# Designing a nanobody against an HTH crp-type domain-containing protein

Target, an HTH crp-type domain-containing protein: MDLRENALKVLEDSKLIEDLKTFSPTNVFPSEHSILENRDYIRYLPFLLSGTVKVIGEDDNGNEILLYYIYPGETCIMSVLGALNDERSKVRAVVDETAEIMMIPVEKTQYLVTRYPSWSAFIFRLYHKRFEELLKMVNSIAFTKVDHRLEELLKSKSRHANSPELNVTHKQLADELGTAREVVSRLLKQMEKEGKLELGRNRIVLKK

Starting nanobody, numbered sequentially along the chain: EVQLVESGGGLVQAGGSLRLSCVASGITIDDDTSAWYRQPPGNERDWVATIDGDKKLYADSVKGRFTVSRDNAKNTLYLQMNSLEPEDTATYYCWDFREFIWGQGTLVTVSS

Predicted structure:
Amino acid sequence: MDLRENALKVLEDSKLIEDLKTFSPTNVFPSEHSILENRDYIRYLPFLLSGTVKVIGEDDNGNEILLYYIYPGETCIMSVLGALNDERSKVRAVVDETAEIMMIPVEKTQYLVTRYPSWSAFIFRLYHKRFEELLKMVNSIAFTKVDHRLEELLKSKSRHANSPELNVTHKQLADELGTAREVVSRLLKQMEKEGKLELGRNRIVLKK
Amino acid sequence: EVQLVESGGGLVQAGGSLRLSCVASGITIDDDTSAWYRQPPGNERDWVATIDGDKKLYADSVKGRFTVSRDNAKNTLYLQMNSLEPEDTATYYCWDFREFIWGQGTLVTVSS
């Protein structure tokens, strides 16, 4: 059973899956590829079959912040919202790890909503997941300092990589946290002194 | 107004080579993502190769035999196909990511 079939099983409806395969081409995109830019009109809904995608918001000053990751079996919920309302995107979506993506044409969104209760159920489950993640972010901003957010980010990356070893730079972490690289570097050194991790050249190894 | 036009298909013996071209008009393919797909007779359209900037990705079935490239001055995408096998017989399509548009295809037939 290939990874594509595993990701599609989340839809829980074989007829829906057959329709999607019929009208949705699949492509493989390298890391750093921009699937969706701010203020672009949405032409397709990306359904992730493998790899990972970052969804990035932008504040009024042009500073970028990571909103959430998209994993296999998920789609970009902002693309679904935009397609239903004929709106321009409010986020950027960028490939994090080389990704295989089924590209669902936006003109099929009304068809999917009207024909498949399973599609609507999938979308509501994804909205629920995104809402819970946004609540965590709001709580983190309101009640938790940058040091705690860095620790949570590292644990999250380790879980999804299934490895205590992370190949990330301090700049990448700072960009994702919306803070200065120097702040992240200082916090990582403090965590190393505390025995929570080991630092190396473009490498961070979490300790239990 | 936006068009992709494939060419270069034809009949070739197994082990032979062909180069496919895809000329874009109405869009600029520089810094865009472009891809080749193929549709074997009676089958679904399959991904073959993607080019995105300097990055090139290939389906496992064509790695080492096919090379995708781009000439930005001519607004043209290429697929160099070497060591062709009868299983490579298909209509080949180029595809543009931002416009979500296909060409009309060019038929490649590989005889044994």
């Amino acid at each position: 059973m290939d990874l594509r079939e595993n990701a599609l099983k989340v839809l829980e409806d074989s007829k829906l899956i057959e329709d999607l395969k019929t009208f949705s081409p699949t492509n493989v995109f390298p890391s750093e590829h921009s699937i969706l830019e701010n203020r672009d009109y949405i032409r397709y809904l990306p359904f992730l079959l493998s790899g990972t995608v970052k969804v990035i918001g932008e504040d009024d000053n042009g500073n970028e912040i990571l909103l959430y990751y998209i994993y296999p079996g998920e789609t970009c919920i902002m693309s679904v919202l935009g397609a239903l309302n004929d709106e321009r995107s409010k986020v950027r979506a960028v490939v994090d790890e080389t990704a295989e993506i089924m590209m669902i044409p936006v003109e099929k969104t009304q068809y999917l909503v009207t024909r498949y209760p399973s599609w609507s159920a999938f979308i509501f489950r994804l909205y629920h997941k995104r809402f819970e993640e946004l609540l965590k972010m709001v709580n983190s901003i309101a009640f938790t300092k940058v040091d705690h957010r860095l620790e949570e980010l590292l644990k999250s990356k380790s879980r999804h990589a299934n490895s205590p070893e992370l190949n990330v730079t301090h700049k990448q972490l700072a960009d994702e946290l919306g803070t200065a690289r120097e702040v992240v570097s200082r916090l990582l050194k403090q965590m190393e002194k505390e025995g929570k991790l080991e630092l190396g050249r473009n490498r961070i190894v979490l300790k239990k | 107004e936006v068009q992709l036009v494939e060419s270069g298909g034809g009949l070739v013996q197994a082990g032979g080579s062909l180069r496919l071209s895809c000329v874009a008009s109405g869009i600029t393919i520089d810094d865009d993502t472009s891809a080749w797909y193929r549709q074997p007779p009676g089958n679904e359209r399959d991904w073959v190769a993607t080019i995105d900037g300097d990055k090139k990705l290939y389906a496992d079935s064509v790695k080492g035999r096919f090379t995708v490239s781009r000439d930005n001055a001519k607004n043209t995408l290429y697929l160099q196909m070497n060591s062709l096998e009868p299983e490579d017989t298909a209509t080949y399509y180029c595809w543009d990511f931002r416009e979500f548009i296909w060409g009309q295809g060019t038929l490649v037939t590989v005889s044994s």

Every structure and every effect on binding described here comes from computational prediction rather than measurement.

## Glutamate 99 to alanine

Q: Is changing glutamate 99 to alanine worthwhile if the goal is tighter binding?

A: No, it is predicted to bind worse. Glu99, in the nanobody's CDR3, forms a salt bridge with Arg43 on a target loop. Alanine has no charge to offer, which probably explains the loss, though the variant cannot be placed reliably. The starting design remains the template for the next step.

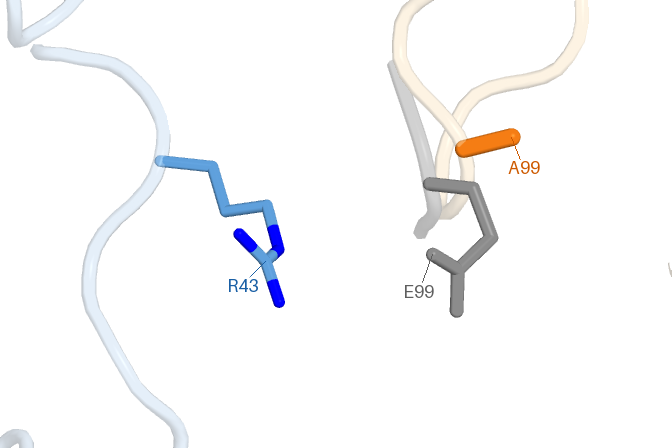
Glutamate 99 to alanine beside target Arg43, with the old side chain gray, the new one orange and target residues blue. In every panel, a dashed line is a polar contact in that particular model; the text goes by what most predictions agree on, which may be fewer bonds.

## Arginine 98 to tyrosine and phenylalanine 100 to tyrosine

Q: Arginine 98 to tyrosine with phenylalanine 100 to tyrosine: gain, loss or wash?

A: A predicted loss, so the template stays. In CDR3, Arg98 hydrogen-bonds through its backbone to target Arg43, while Phe100 rests on the target's Pro25, Tyr44, Met103 and Pro105. A hydroxyl may suit that largely hydrophobic patch poorly, but the variant's pose is uncertain and either change could be responsible.

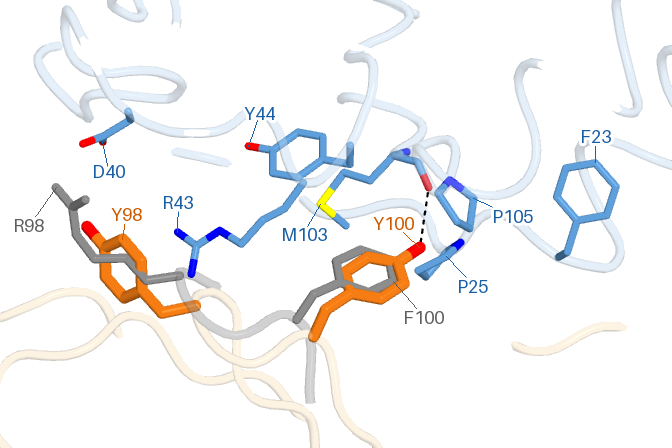
Tyrosines replacing Arg98 and Phe100, near target Pro25, Arg43, Tyr44, Met103 and Pro105.

## Leucine 57 to tryptophan and phenylalanine 100 to methionine

Q: With leucine 57 changed to tryptophan and phenylalanine 100 to methionine, does the nanobody hold on as well?

A: No, it is expected to hold less well, and both changes are dropped. Leu57 in CDR2 lies against the target's Val28, Phe29 and Pro30, where a strand runs into a loop. Tryptophan may crowd that spot, and methionine lacks Phe100's flat ring. No dependable pose emerges, and the two effects cannot be separated.

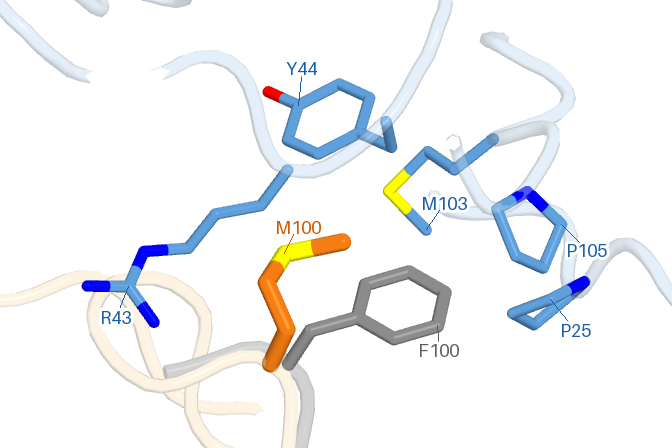
Phenylalanine 100 to methionine, overlaid on the template's pose near target Pro25, Tyr44, Met103 and Pro105.

## Leucine 57 to alanine and tryptophan 95 to tyrosine

Q: Does changing leucine 57 to alanine and tryptophan 95 to tyrosine cost affinity?

A: Yes, predicted affinity falls, and the template is kept. Alanine would cover less of the target's Val28 to Pro30 stretch, while tyrosine puts a hydroxyl where CDR3's Trp95 meets target Met103. Either could hurt, and the modelled complex is too uncertain to say more.

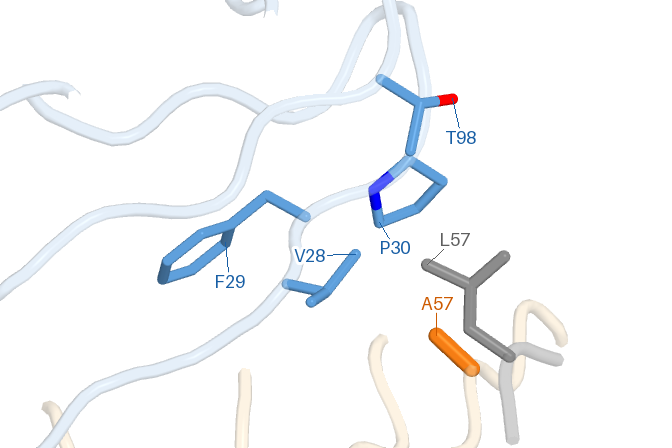
Leucine 57 to alanine beside target Val28, Phe29 and Pro30.

## Tryptophan 95 to phenylalanine

Q: Is the tryptophan 95 to phenylalanine variant worth making for tighter binding?

A: Yes, the predicted gain is large, and this becomes the template. Trp95 touches target Met103, whereas Phe95 touches target Pro25. Nearby, the nanobody's Phe97 leaves the target's His33 and Ile35 and picks up Asn27, and framework Tyr37 loses its hydrogen bond to that asparagine. These contacts alone do not explain so large a gain. A smaller, wholly nonpolar ring may let CDR3 settle more comfortably.

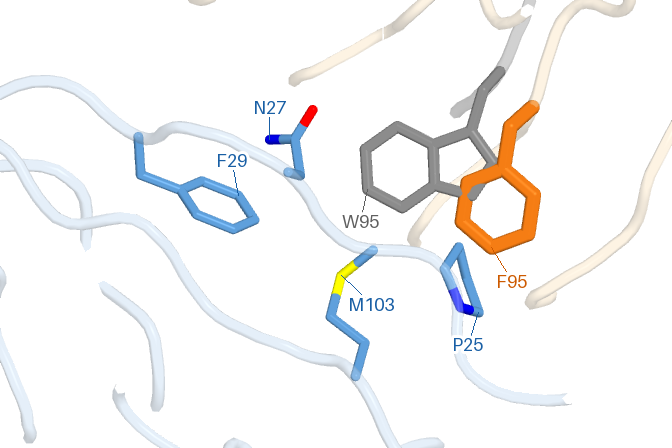
Tryptophan 95 to phenylalanine among target Pro25, Asn27, Phe29 and Met103.

## Phenylalanine 95 to tyrosine

Q: Is phenylalanine 95 to tyrosine a gain, a loss or a wash?

A: A large predicted loss, with no trustworthy pose, so Phe95 stays. Tyrosine adds only a hydroxyl to the ring that meets target Pro25. Since tryptophan also does worse than phenylalanine, the site seems to dislike extra bulk or a polar group.

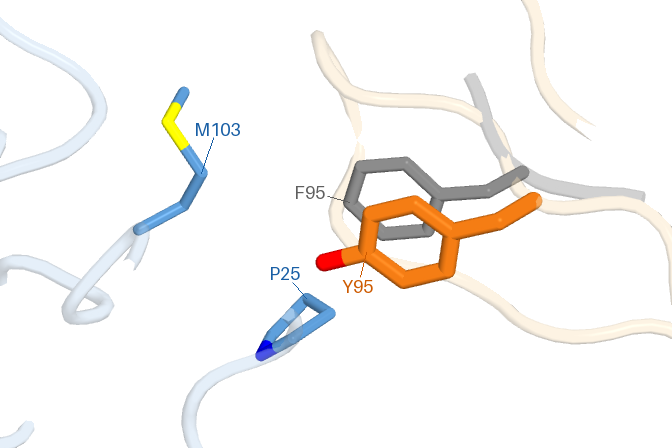
Phenylalanine 95 to tyrosine near target Pro25 and Met103.

## Phenylalanine 100 to leucine

Q: Does the grip on the target survive changing phenylalanine 100 to leucine?

A: No, it is predicted to be far weaker, and Phe100 is retained. In this template its ring spans the target's Pro25, Arg43, Tyr44, Met103 and Pro105. The leucine variant has no clear placement. Hydrophobicity alone seems insufficient, perhaps because this patch needs a broad, flat face.

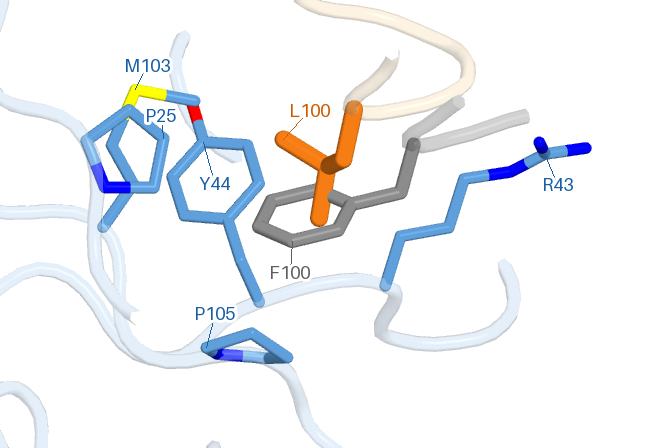
Phenylalanine 100 to leucine against target Pro25, Arg43, Tyr44, Met103 and Pro105.

## Leucine 57 to asparagine

Q: Does the leucine 57 to asparagine variant lose affinity?

A: Yes, computed affinity drops sharply and the pose becomes uncertain, so Leu57 remains. Asparagine is close to leucine in size but polar. The target's Val28, Phe29 and Pro30 probably offer little to repay an amide for giving up its water.

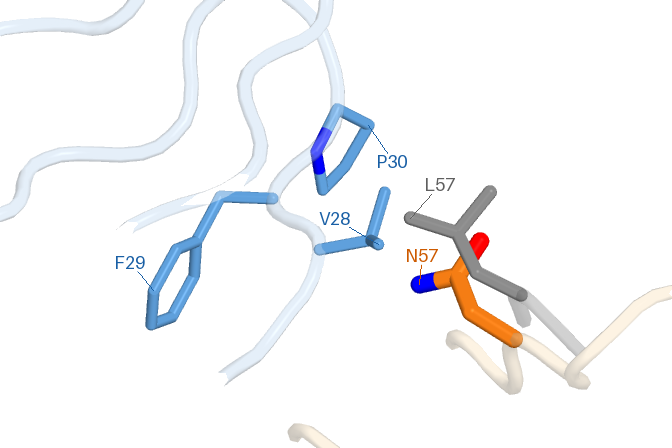
Leucine 57 to asparagine beside target Val28, Phe29 and Pro30.

## Leucine 57 to phenylalanine

Q: Would leucine 57 to phenylalanine be worth synthesizing?

A: No, it is predicted to bind much worse and is set aside. The ring keeps leucine's contacts with target Val28 and Pro30 but misses Phe29. Framework Trp47 also stops resting against target Asn27, and CDR2's Lys55 loses its hydrogen bond to the backbone of target Ser31. The larger, rigid side chain may disturb its neighbors' fit.

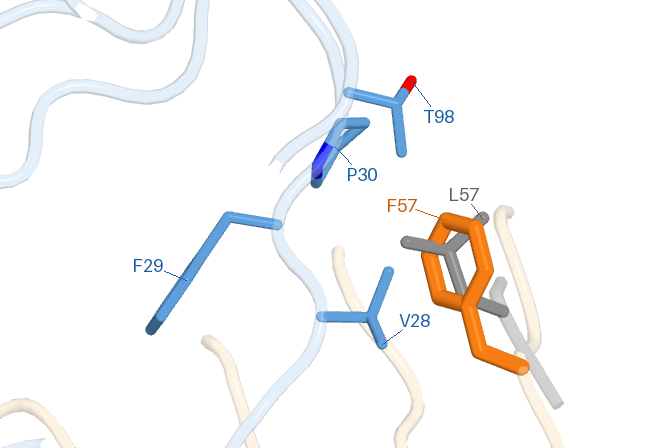
Leucine 57 to phenylalanine near target Val28, Phe29, Pro30 and Thr98.

## Aspartate 52 to leucine and glutamate 99 to aspartate

Q: Aspartate 52 to leucine with glutamate 99 to aspartate: gain, loss or wash?

A: A large predicted loss, and neither change is kept. Asp52 in CDR2 touches Pro30 and His33 on a target loop and hydrogen-bonds to the histidine, which leucine's side chain cannot do. Aspartate at 99 shortens the reach toward target Arg43. The pose is unresolved, and this step cannot apportion the blame.

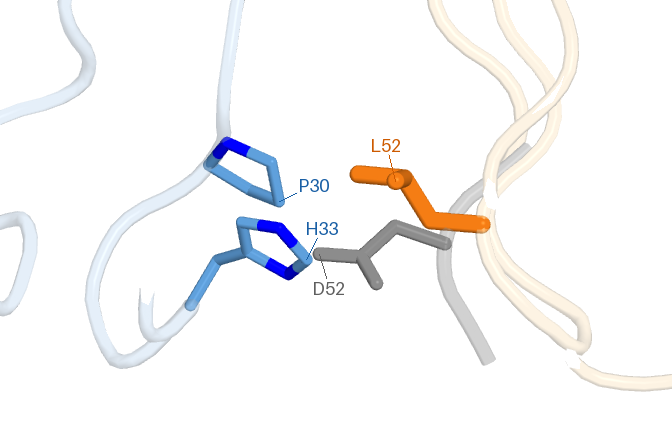
Aspartate 52 to leucine beside target Pro30 and His33.

## Phenylalanine 97 to glutamate

Q: After changing phenylalanine 97 to glutamate, does the nanobody hold on as well?

A: Yes, and it is predicted to hold better, making this the new template. Phe97 in CDR3 lies against the target's Asn27, Phe29 and Met103. Glu97 keeps the Phe29 contact, gives up the others, and both touches and hydrogen-bonds to target Tyr44. That polar link may outweigh the lost ring, even though the nanobody's Arg98 loses its backbone hydrogen bond to target Arg43.

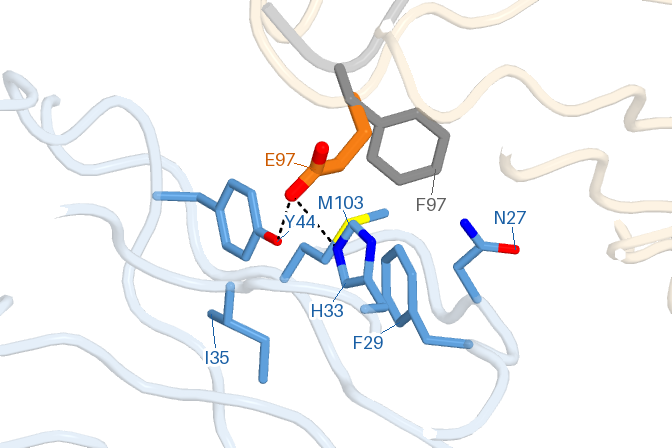
Phenylalanine 97 to glutamate among target Asn27, Phe29, Tyr44 and Met103.

## Glutamate 99 to aspartate

Q: Does glutamate 99 to aspartate, on its own, cost affinity?

A: Yes, the predicted loss is large, so Glu99 stays. Aspartate keeps the charge but is one carbon shorter, and the variant finds no convincing pose. Together with the alanine result, this suggests the salt bridge to target Arg43 needs both charge and reach.

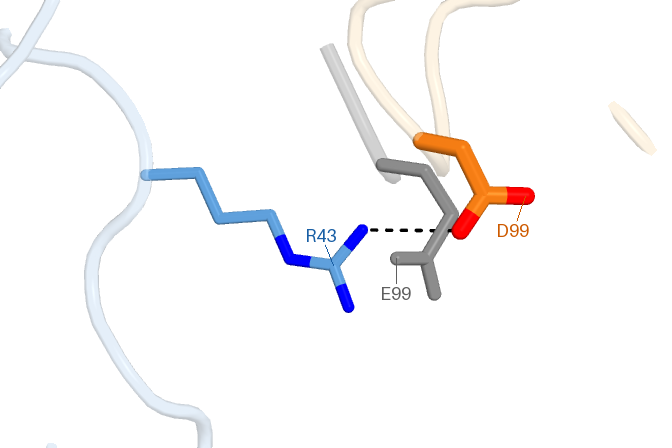
Glutamate 99 to aspartate beside target Arg43.

## Leucine 57 to methionine

Q: Is leucine 57 to methionine worth making for tighter binding?

A: No, binding is expected to weaken, and the template is unchanged. Of leucine's target partners, methionine keeps Pro30 but loses Val28 and Phe29. CDR2's Thr50 also loses its hydrogen bond to the backbone of target Val28. Leucine's compact, branched shape appears to matter alongside its hydrophobicity.

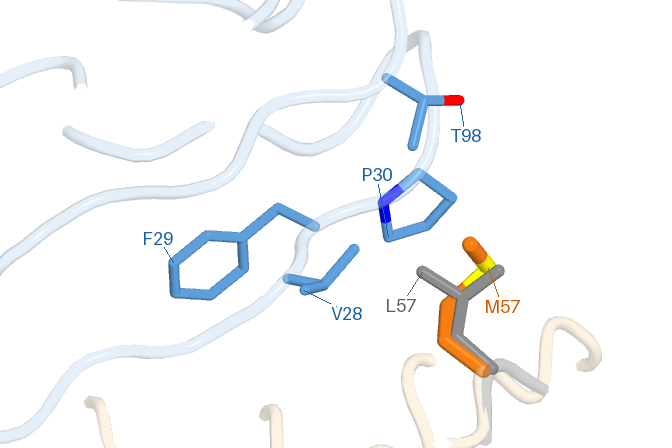
Leucine 57 to methionine near target Val28, Phe29 and Pro30.

## Aspartate 52 to glycine and phenylalanine 100 to histidine

Q: Is aspartate 52 to glycine with phenylalanine 100 to histidine a gain, a loss or a wash?

A: A large predicted loss, so both are discarded. Glycine has no side chain to bond with target His33, and histidine brings a smaller, polar ring to the patch around target Met103. Either could contribute, and the variant's position on the target is unclear.

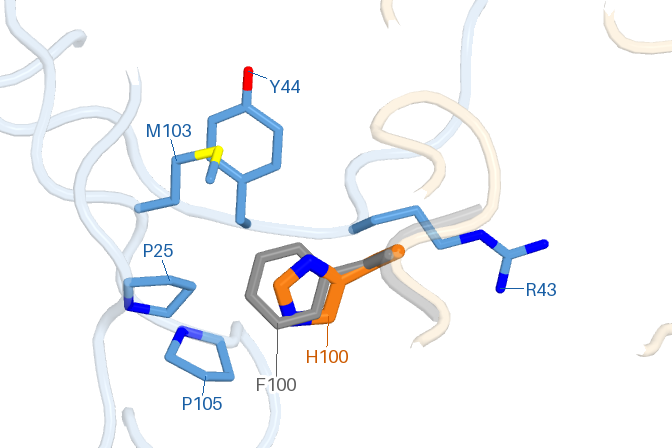
Phenylalanine 100 to histidine, overlaid on the template's pose near target Pro25, Tyr44, Met103 and Pro105.

## Threonine 33 to lysine

Q: Does the threonine 33 to lysine variant hold on as well as the template?

A: No, its predicted hold is far weaker, and it is not adopted. Thr33 in CDR1 sits against the target's Phe29 and His33 and hydrogen-bonds to the latter. A long, positively charged chain may fit badly beside those rings, though there is no reliable pose to confirm it.

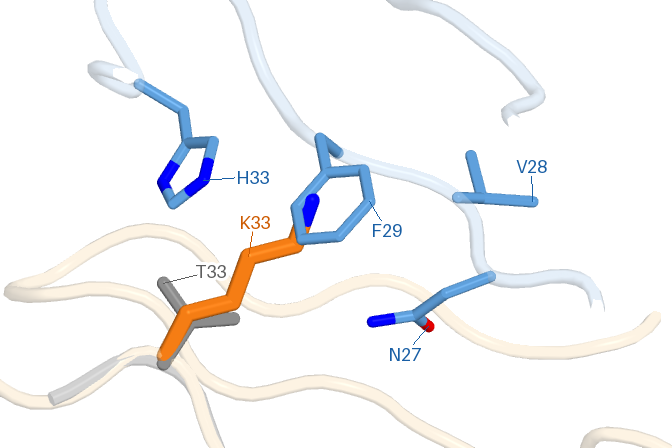
Threonine 33 to lysine, overlaid on the template's pose near target Phe29 and His33.

## Arginine 98 to glutamine and phenylalanine 100 to threonine

Q: Is affinity lost on changing arginine 98 to glutamine and phenylalanine 100 to threonine?

A: Yes, predicted affinity falls steeply, and the template stands. Arg98 now only grazes target Arg43, whereas Phe100 covers the target's Pro25, Tyr44, Met103 and Pro105. Small, polar threonine is the likelier cause, but the changes come together and give no credible pose.

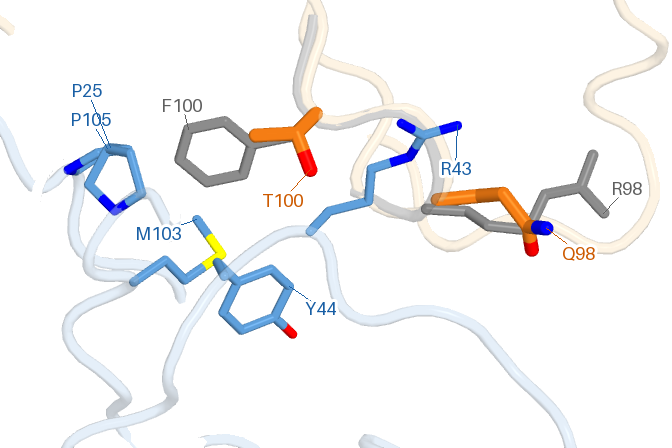
Arginine 98 to glutamine and phenylalanine 100 to threonine, overlaid on the template's pose near target Arg43, Tyr44 and Met103.

## Threonine 33 to leucine and aspartate 52 to serine

Q: Is threonine 33 to leucine with aspartate 52 to serine worth synthesizing?

A: Yes, it is predicted to bind better and becomes the template. Leu33 gives up threonine's hydrogen bond but still touches target Phe29 and His33. Ser52 keeps aspartate's contact with target Pro30 and its hydrogen bond to His33, though it no longer rests against that ring. The nanobody's Tyr37 regains its hydrogen bond to target Asn27. Nonpolar cover for the rings and a smaller, neutral bonding partner may both help, but neither change is tested alone.

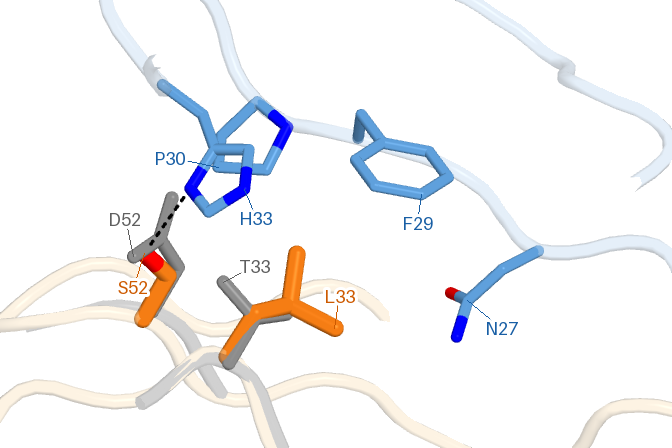
Threonine 33 to leucine and aspartate 52 to serine among target Asn27, Phe29, Pro30 and His33.

## The final design

The best design carries threonine 33 to leucine, aspartate 52 to serine, tryptophan 95 to phenylalanine and phenylalanine 97 to glutamate. It is predicted to bind far better than the start, with a confidently modelled interface.

Final sequence: EVQLVESGGGLVQAGGSLRLSCVASGITIDDDLSAWYRQPPGNERDWVATISGDKKLYADSVKGRFTVSRDNAKNTLYLQMNSLEPEDTATYYCFDEREFIWGQGTLVTVSS

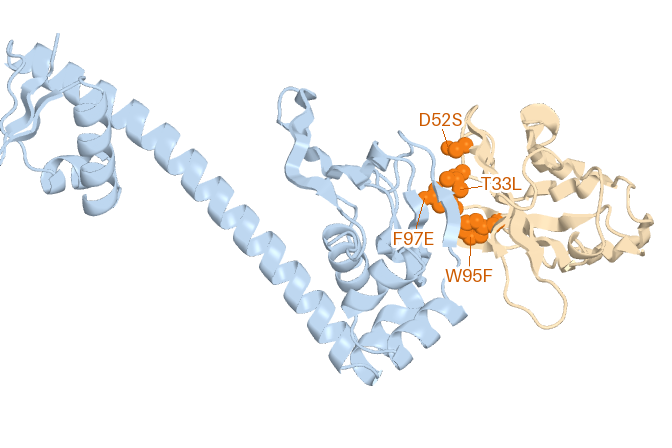
The whole final complex, with the target pale blue, the nanobody pale orange and the changed side chains as orange spheres.

## What this target wants

Over the target's Pro25, Tyr44, Met103 and Pro105, the predictions favor a plain aromatic ring, Phe100. They also favor phenylalanine at nanobody position 95, which meets target Met103 in the final model. Against target Val28 to Pro30, Leu57 outperforms polar, aromatic and unbranched replacements.

Glutamate is favored at two nanobody positions: Glu99 reaches target Arg43, and Glu97 ends up hydrogen-bonded to target Tyr44 and His33. Leu33 and Ser52 are favored as a pair around that histidine.

Several contacts come from residues never varied, so their importance is untested. The nanobody's Tyr37, Trp47 and Thr50 hydrogen-bond to target Asn27, its Trp102 touches target Pro25, and its Lys55 bonds to target Ser31 and forms a salt bridge with target Glu32.

The predictions argue against tyrosine or tryptophan at nanobody position 95, giving up the ring at 100, shortening or neutralizing the acid at 99, reshaping Leu57, and placing lysine at 33.